Researcher: Which surface of the target does this binder cover? The target is the small ribosomal subunit protein eS24 from Archaea, perhaps only one domain of it, and the binder is a nanobody.

Modeller: It covers a face built from neighbouring strands, rich in arginine, lysine and histidine, plus a loop that offers a phenylalanine and a tryptophan. The target therefore presents positive charge, exposed rings and free backbone groups side by side.

Researcher: Here are the two chains, each numbered sequentially from its first residue, with no antibody numbering scheme.

Target: MELQIESKRYNPLLKRTEIHARIVHKRAATPSREDVRNLIASEFGVSKDLVIVHHIRTGFGWTVSKVYAKIYDTLEDLKRVEPEHILRKHGLIQEEVKEGV

Starting nanobody: QVQLQESGGGLVQAGGSLRLSCAASGNFLSIFSMGWYRQAPGKERELVAGISDRKYPGYADSVKGRFTISRDNAKNTVYLQMNSLKPEDTAVYYCAVDVDYDEGSWEPKIYWGQGTQVTVSS

Here is the predicted structure of the unmutated complex.
Amino acid sequence: MELQIESKRYNPLLKRTEIHARIVHKRAATPSREDVRNLIASEFGVSKDLVIVHHIRTGFGWTVSKVYAKIYDTLEDLKRVEPEHILRKHGLIQEEVKEGV
Amino acid sequence: QVQLQESGGGLVQAGGSLRLSCAASGNFLSIFSMGWYRQAPGKERELVAGISDRKYPGYADSVKGRFTISRDNAKNTVYLQMNSLKPEDTAVYYCAVDVDYDEGSWEPKIYWGQGTQVTVSS
């Protein structure tokens, strides 16, 4: 499985790097969100917790996928920007049971 | 809109060959991937072959070694060369394309051809 970065742009307002990439996975199954997060984290030398994978779009024949991903400067920046359902998809939050008010 | 022009189907004897073509036209920036699906009577539509804009092909196990997919990016056309045809290859073959309308597209935009009949007699 090969990651090919096609573009990256730093967004200073949102404190994140915005990435468009391709993954050549040939006859392997479509990569999972976690597989892509690990691959990007390794490529950029950052914690997986800072990586949000927005979309994975697989072409016919299951050989290439397009990826849109974001790498935040800090977890605080990430949690401030990303909606709760995205955080859950990435395993970055758990619901806590709150007792009483 | 995207329009797909399919050709090359027909009747052939077992062991014979056919070449399918599908040309895409319309208002789009580029085509991410192209492919061929088939559907025999009473069966689900299944992928036969697909090819990326980087020309990496993928095949169903049932056709690997007998079928070859290729694309001409200048003509927005995909081809399926079908050799050593068997009666079980008999189906309606559908061209499919997944297009980009802009450089930032990550949502699929899939268009299907009307289908072309391939019949392999024994």

Modeller: Nobody has measured binding here; the structures and the effects of each mutation all come from a structure prediction model. In the starting pose, the binder's CDR1 residue Phe32 lies among the target's Arg22, Arg57, Gly59, Val64 and Lys66. In CDR2, Asp53 pairs with the target's Arg22 and Arg54 with its Glu6. In CDR3, Asp98 and Asp100 both form salt bridges with the target's Arg57. This is the first working design.

Researcher: Take S52T/Y59S, both in CDR2. Does it improve or worsen binding to the target?

Modeller: It improves it, by prediction, and becomes the working design. Ser52 touches the target's Val64, and Thr52 still does; its extra methyl plausibly suits that greasy neighbour. Residue 59 has no steady target contact before or after. The two mutations aren't separated, so neither earns sole credit.

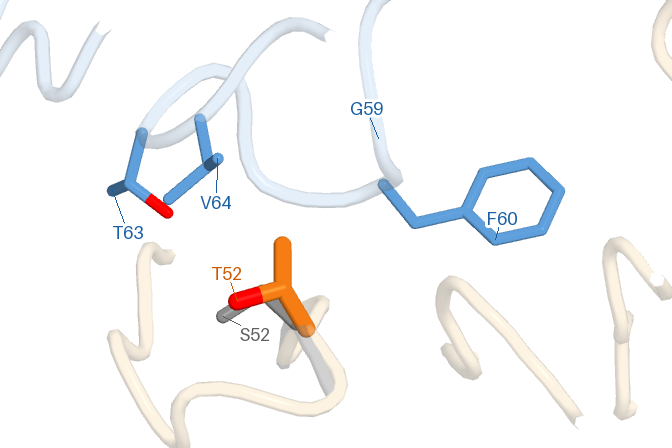
Close-up of S52T near the target's Gly59, Phe60, Thr63 and Val64, with the old side chain in gray, the new one in orange and the target's residues in blue. The close-ups each come from a single predicted structure, whose polar contacts are dashed; the text counts only contacts that most of the models share.

Researcher: If G35I/I51W/T52V/S105D were made, in CDR1, CDR2 and CDR3, would binding suffer?

Modeller: Yes, it is predicted to suffer badly, so the working design stays. There, Ile51 shares a backbone-to-backbone hydrogen bond with the target's Phe60, Thr52 touches Val64, and the backbone of Ser105 bonds to Arg57. The model finds no reliable placement for the mutant, so its contacts can't be read. Bulky side chains at 35 and 51 may disturb the binder's own packing, but the set doesn't show which mutation is to blame.

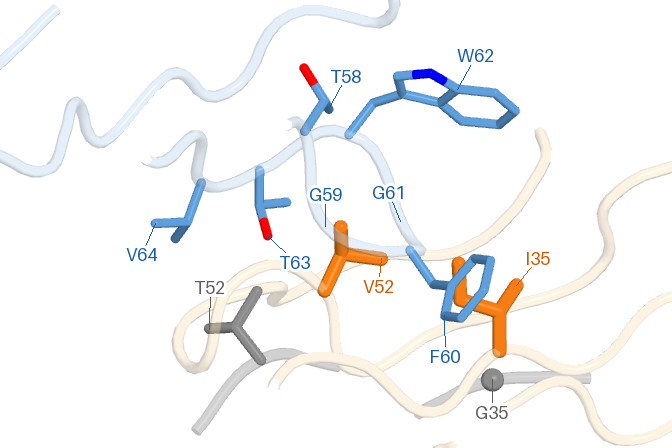
Close-up of T52V and G35I, laid onto the earlier design's pose, near the target's Phe60, Trp62 and Val64.

Researcher: Should I expect W106Y, in CDR3, to leave binding intact or change it?

Modeller: Leave it intact, according to the model; the working design is kept. Trp106 rests against the target's His54, His55 and Tyr68, and Tyr106 meets the same three. One aromatic ring seems able to stand in for another here.

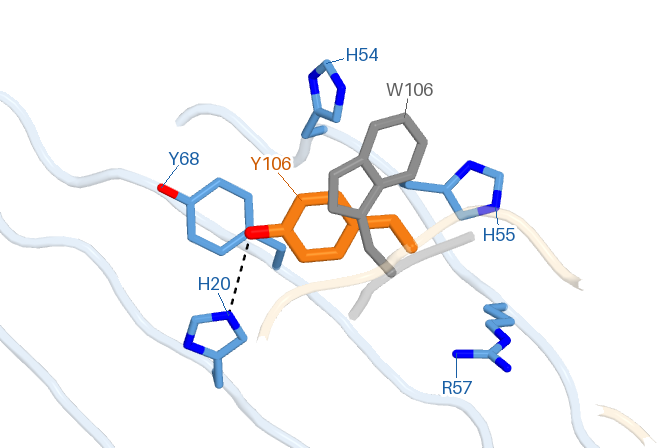
Close-up of W106Y near the target's His54, His55 and Tyr68.

Researcher: And S33E/W106Y, compared with the working design: has binding improved?

Modeller: No, it is computed to be on a par, and the working design doesn't change. In CDR1, the side chain of Ser33 bonds to the backbone of the target's Phe60; Glu33 keeps that and reaches the backbone of Gly61 too. Leu47 gains contact with Phe60 and Tyr56 a hydrogen bond to Gln4, while Ile51 loses its backbone bond to Phe60 and Ile110 its contact there. Those gains and losses may roughly cancel.

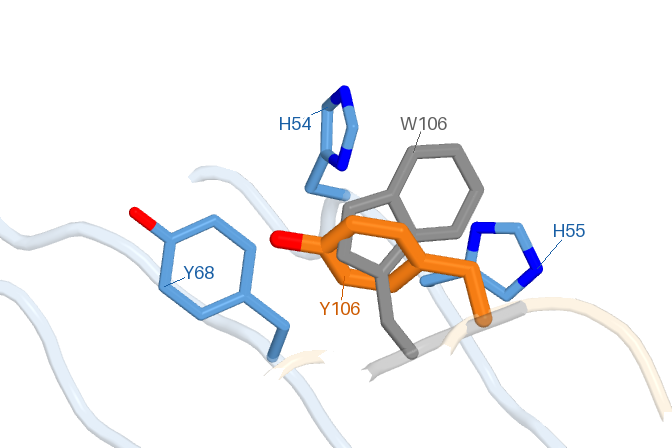
Close-up of W106Y in the S33E/W106Y mutant, near the target's His54, His55 and Tyr68.

Researcher: Does F32I/A96K/W106Y/P108S turn this into a better or a worse binder?

Modeller: A much worse one, the model predicts, so it isn't carried forward. Phe32 sits among the target's Arg22, Arg57, Gly59, Val64 and Lys66; Ala96 touches Phe60, and Pro108 touches Arg57. No dependable pose emerges for the mutant. W106Y holds steady alone, so suspicion falls on the other three. Losing the ring at 32 is one plausible cause, though nothing here isolates it.

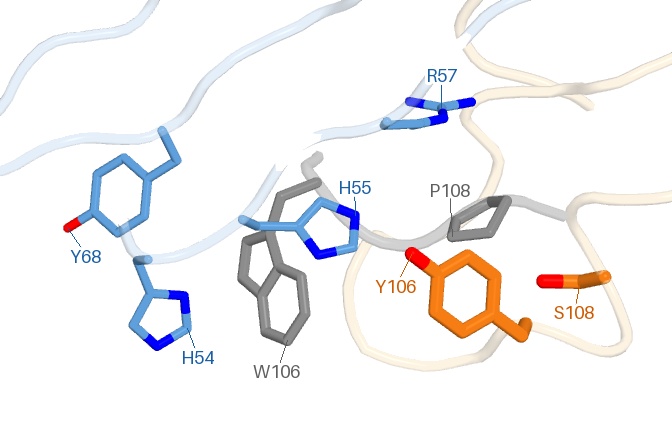
Close-up of W106Y and P108S, laid onto the earlier design's pose, near the target's His55, Arg57 and Tyr68.

Researcher: Does S33E/V99T improve or worsen binding?

Modeller: It worsens it greatly, by prediction, and the working design stands. Val99, in CDR3, bonds to the target's Arg57 through its backbone, which a new side chain need not break. The mutant has no trustworthy pose, so the contacts don't explain the drop. S33E is tolerated alongside W106Y, which points towards V99T or the pairing, without proving either.

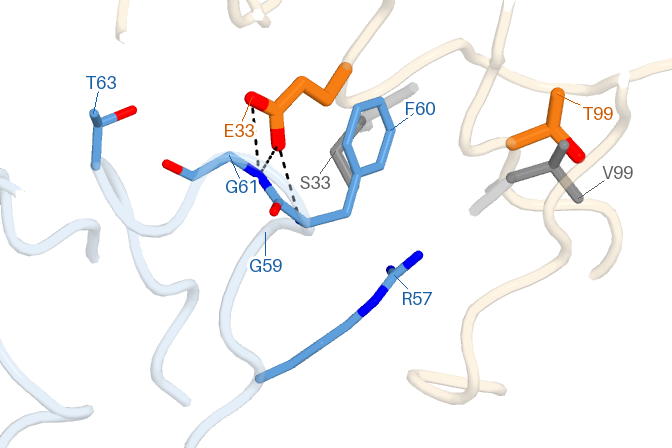
Close-up of S33E and V99T near the target's Arg57, Phe60 and Gly61.

Researcher: If G50A/I51V/Y56L in CDR2 were combined with G104R in CDR3, would binding suffer?

Modeller: Yes, heavily, in the model's estimate; the working design is unchanged. Leu56 keeps Tyr56's contacts with the target's Val24 and Val64 and its backbone bond to Thr63, and Ala50 rests on Phe60. But residue 51 loses its backbone bond to Phe60, and Gly104 loses its own to His20. Arg104 also lies near the target's Arg9, and that repulsion between like charges probably hurts, though four mutations share the blame.

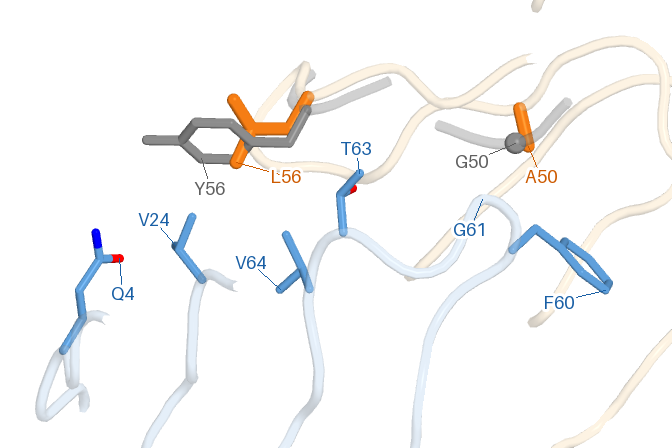
Close-up of Y56L and G50A near the target's Val24, Phe60, Thr63 and Val64.

Researcher: Should F32Y, in CDR1, leave binding intact or change it?

Modeller: Change it, for the worse, by prediction; Phe32 stays. Tyr32 remains against the target's Arg22, Arg57, Gly59 and Lys66, and its side chain even gains hydrogen bonds to backbone at 57, 59, 64 and 66. It loses its packing against Val64. Perhaps the added polarity costs more in this pocket than the new bonds return.

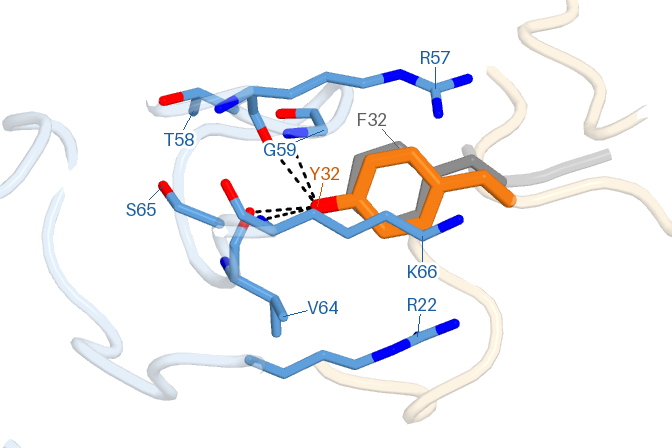
Close-up of F32Y near the target's Arg22, Arg57, Gly59, Val64 and Lys66.

Researcher: Against the working design, does Y56R/D98Q/D100E/G104S improve binding?

Modeller: No, it is expected to decline sharply, and nothing is carried forward. Tyr56 touches the target's Val24 and Val64, Asp98 pairs with Arg57, Asp100 pairs with Arg57 and Lys66, and the backbone of Gly104 bonds to His20. The mutant's pose is unreliable. D98Q removes a negative charge that faces Arg57, a likely contributor, but the four changes can't be told apart.

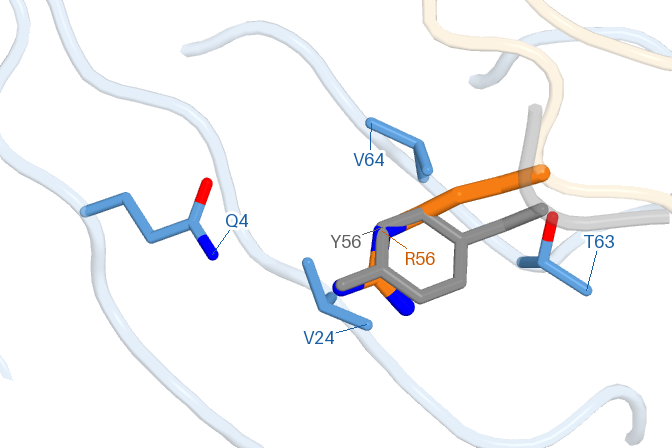
Close-up of Y56R near the target's Gln4, Val24, Thr63 and Val64.

Researcher: Does D98E alone, in CDR3, make a better or a worse binder?

Modeller: A far worse one, as modelled, so Asp98 remains. Glu98 still pairs with the target's Arg57 and still touches Phe60. Yet Phe32 loses its contact with Arg57, and the backbone of Val99 loses its hydrogen bond there. The longer side chain may push its neighbours out of place, even with the charge preserved.

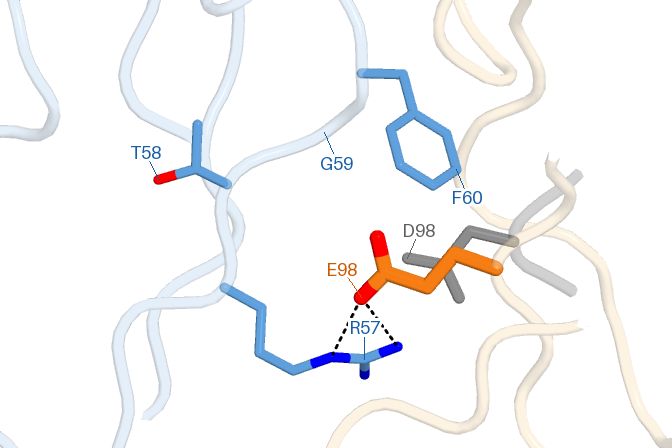
Close-up of D98E near the target's Arg57, Gly59 and Phe60.

Researcher: What about D98E/G104N: does it improve or worsen binding?

Modeller: It worsens it, again by a large predicted margin, leaving the working design as it was. The model gives no firm pose, so the fate of Asp98's salt bridge and Gly104's backbone bond to His20 is unclear. D98E is damaging alone, which could account for the result; what G104N adds can't be judged.

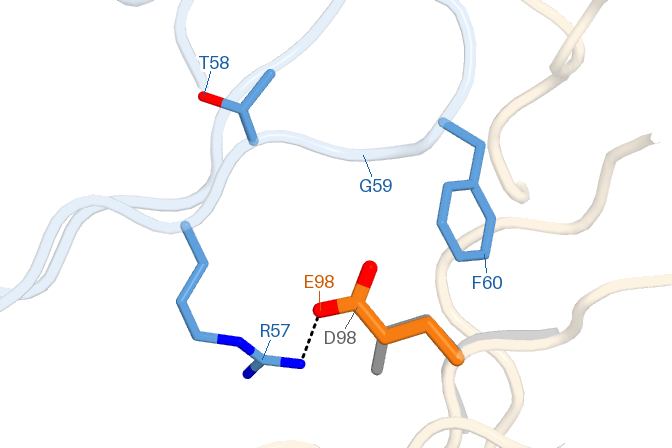
Close-up of D98E in the D98E/G104N mutant, near the target's Arg57 and Phe60.

Researcher: If S33E/G58N/G104Y/W106Y were made, would binding suffer?

Modeller: No, it is predicted to improve, and this mutant becomes the working design. Glu33 again bonds to the backbone of the target's Phe60 and Gly61. In CDR2, Gly58 makes only slight contact, whereas Asn58 bonds to Arg27 and to the backbone of Gly61. In CDR3, Tyr104 swaps a backbone bond to His20 for ring contact with it, and Tyr106 now reaches His20 and Val67. S33E/W106Y only holds steady, so the gain likely needs G58N, G104Y or both.

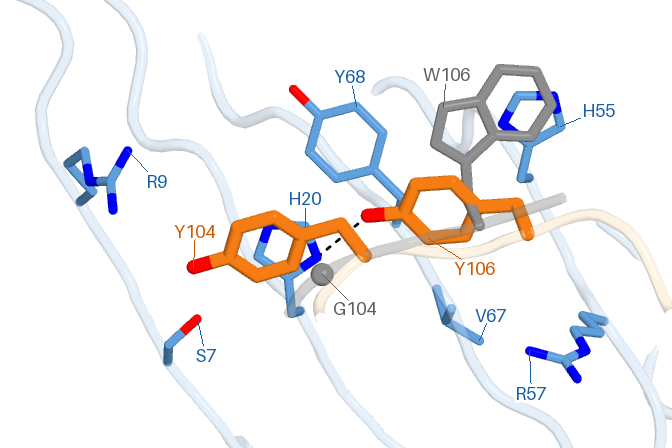
Close-up of W106Y and G104Y near the target's His20, His55, Val67 and Tyr68.

Researcher: Should E33S/Y104G, which restores two earlier residues, leave binding intact or change it?

Modeller: Change it, for the worse, the model says, so Glu33 and Tyr104 stay. Ser33 keeps the bond to the backbone of the target's Phe60 but loses the one to Gly61, and Gly104 has no steady contact where Tyr104 covered His20. Ile51 regains its backbone bond to Phe60, evidently without making up the difference. Losing the ring at 104 probably matters, but the two reversals are not separated.

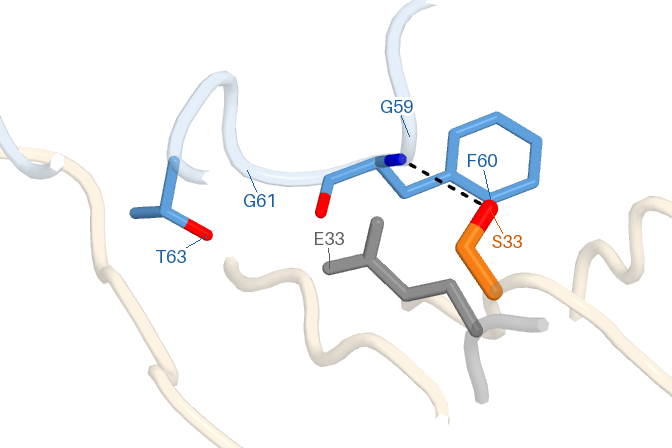
Close-up of E33S near the target's Gly59, Phe60 and Gly61.

Researcher: Compared with the working design, does Y106A improve binding?

Modeller: No, it is computed to be on a par, and Tyr106 is kept. Tyr106 bonds to the target's His20 and touches His55, Val67 and Tyr68; Ala106 touches only His55. Glu103 gains contact with His20, which may offset part of the loss. Many contacts at a position, then, need not mean a large predicted contribution.

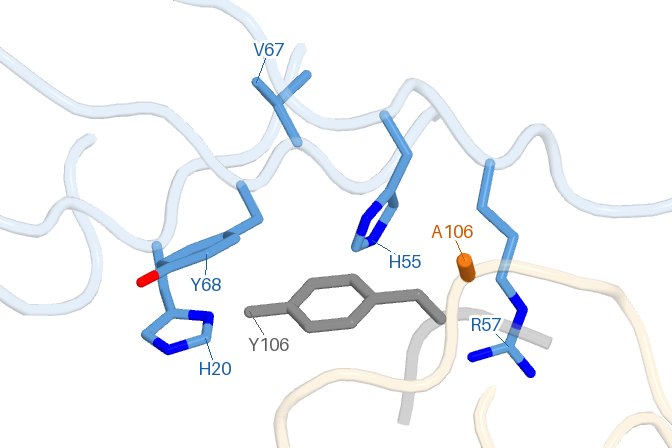
Close-up of Y106A near the target's His20, His55, Val67 and Tyr68.

Researcher: Does S105D, in CDR3, make a better or a worse binder?

Modeller: A better one, by prediction, and it becomes the working design. The listed contact is the same before and after: the residue's backbone bonds to the target's Arg57. The contacts alone don't explain the gain, but a negative charge near a basic patch is a reasonable inference.

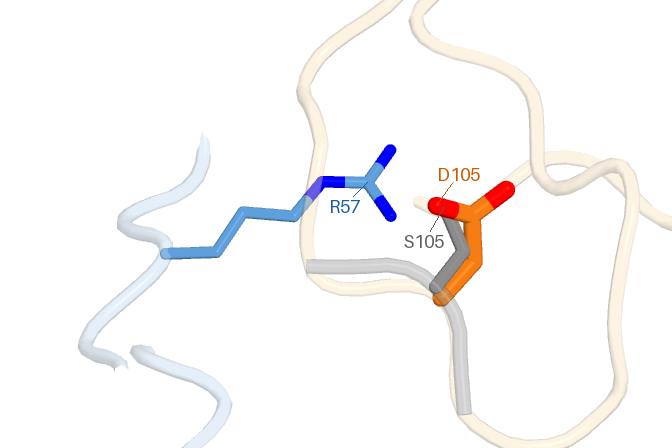
Close-up of S105D near the target's Arg57.

Researcher: Does P57K/D105Y/Y106W/I110H improve or worsen binding?

Modeller: It worsens it greatly, as modelled, and the working design stays. Tyr105 rests on the target's Arg57, Lys66 and Val67, and His110 on Phe60. But Trp106 keeps only His54, Tyr104 loses its contacts with Ser7 and His20, and Tyr56 loses its backbone bond to Thr63. D105Y also removes a negative charge from a basic area, a probable cost, though not one that can be isolated.

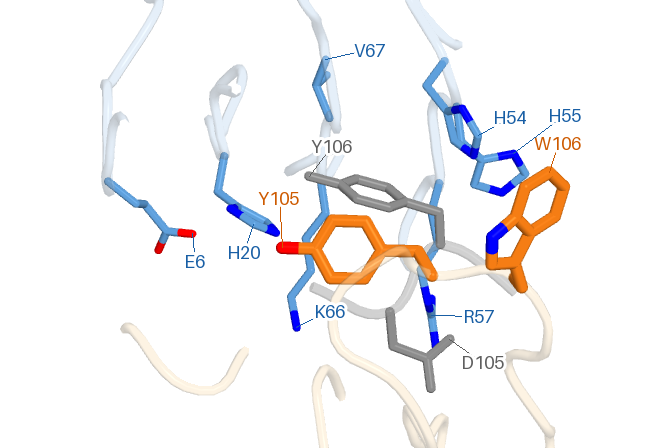
Close-up of Y106W and D105Y, with the old binder laid onto the new pose, near the target's His20, His54, Arg57 and Lys66.

Researcher: If E33T were made in CDR1, would binding suffer?

Modeller: Yes, it is predicted to suffer, so Glu33 remains. Thr33 still touches the target's Gly59 and Phe60 but loses the side-chain bonds to the backbone of Phe60 and Gly61, and Leu47 loses contact with Phe60. The shorter side chain, without a charge, probably can't replace what Glu33 does.

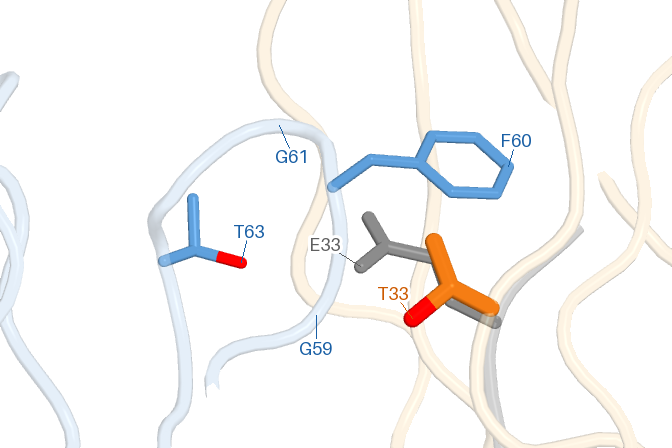
Close-up of E33T near the target's Gly59, Phe60 and Gly61.

Researcher: Which design is best overall?

Modeller: The one completed by S105D, predicted to bind far better than the start. It carries S33E, S52T, G58N, Y59S, G104Y, S105D and W106Y.

Final design: QVQLQESGGGLVQAGGSLRLSCAASGNFLSIFEMGWYRQAPGKERELVAGITDRKYPNSADSVKGRFTISRDNAKNTVYLQMNSLKPEDTAVYYCAVDVDYDEYDYEPKIYWGQGTQVTVSS

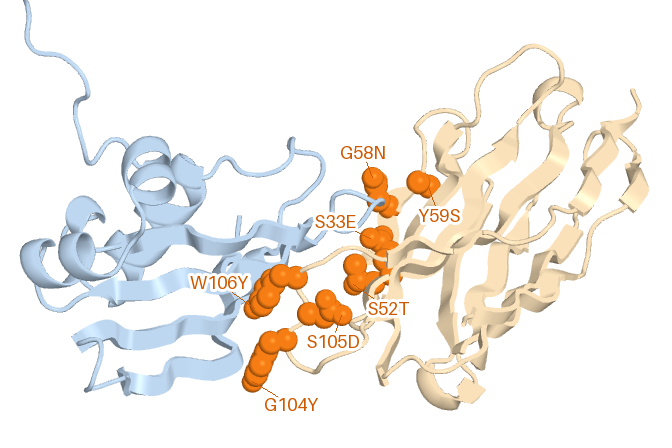
The whole final complex, with the target in pale blue, the binder in pale orange and the side chains that differ from the start as orange spheres.

Researcher: So what does this target want from a binder?

Modeller: The predictions favor acidic side chains facing its basic patch, at exact lengths. Asp98 is the clearest case, since even glutamate is costly there. Asp105 helps when introduced alone. Asp53 and Asp100 form salt bridges too, but Asp53 is never varied and Asp100 changes only within a group.

Researcher: And away from the charges?

Modeller: Keep phenylalanine at 32, where tyrosine is predicted to be worse. Glutamate at 33 suits the loop's backbone in the later design, although adding it earlier with W106Y brings no gain. Tyrosine at 104, against His20, and asparagine at 58, near Gly61, look favorable, but neither is tested alone. Position 106 is forgiving: tryptophan and tyrosine are interchangeable in the early design, and alanine matches tyrosine later.

Researcher: What should be avoided?

Modeller: Avoid positive charge near the target's arginines, as with arginine at 104, and be wary of altering 35, 51, 56 or 99. Those last warnings come only from grouped mutations, so they remain tentative.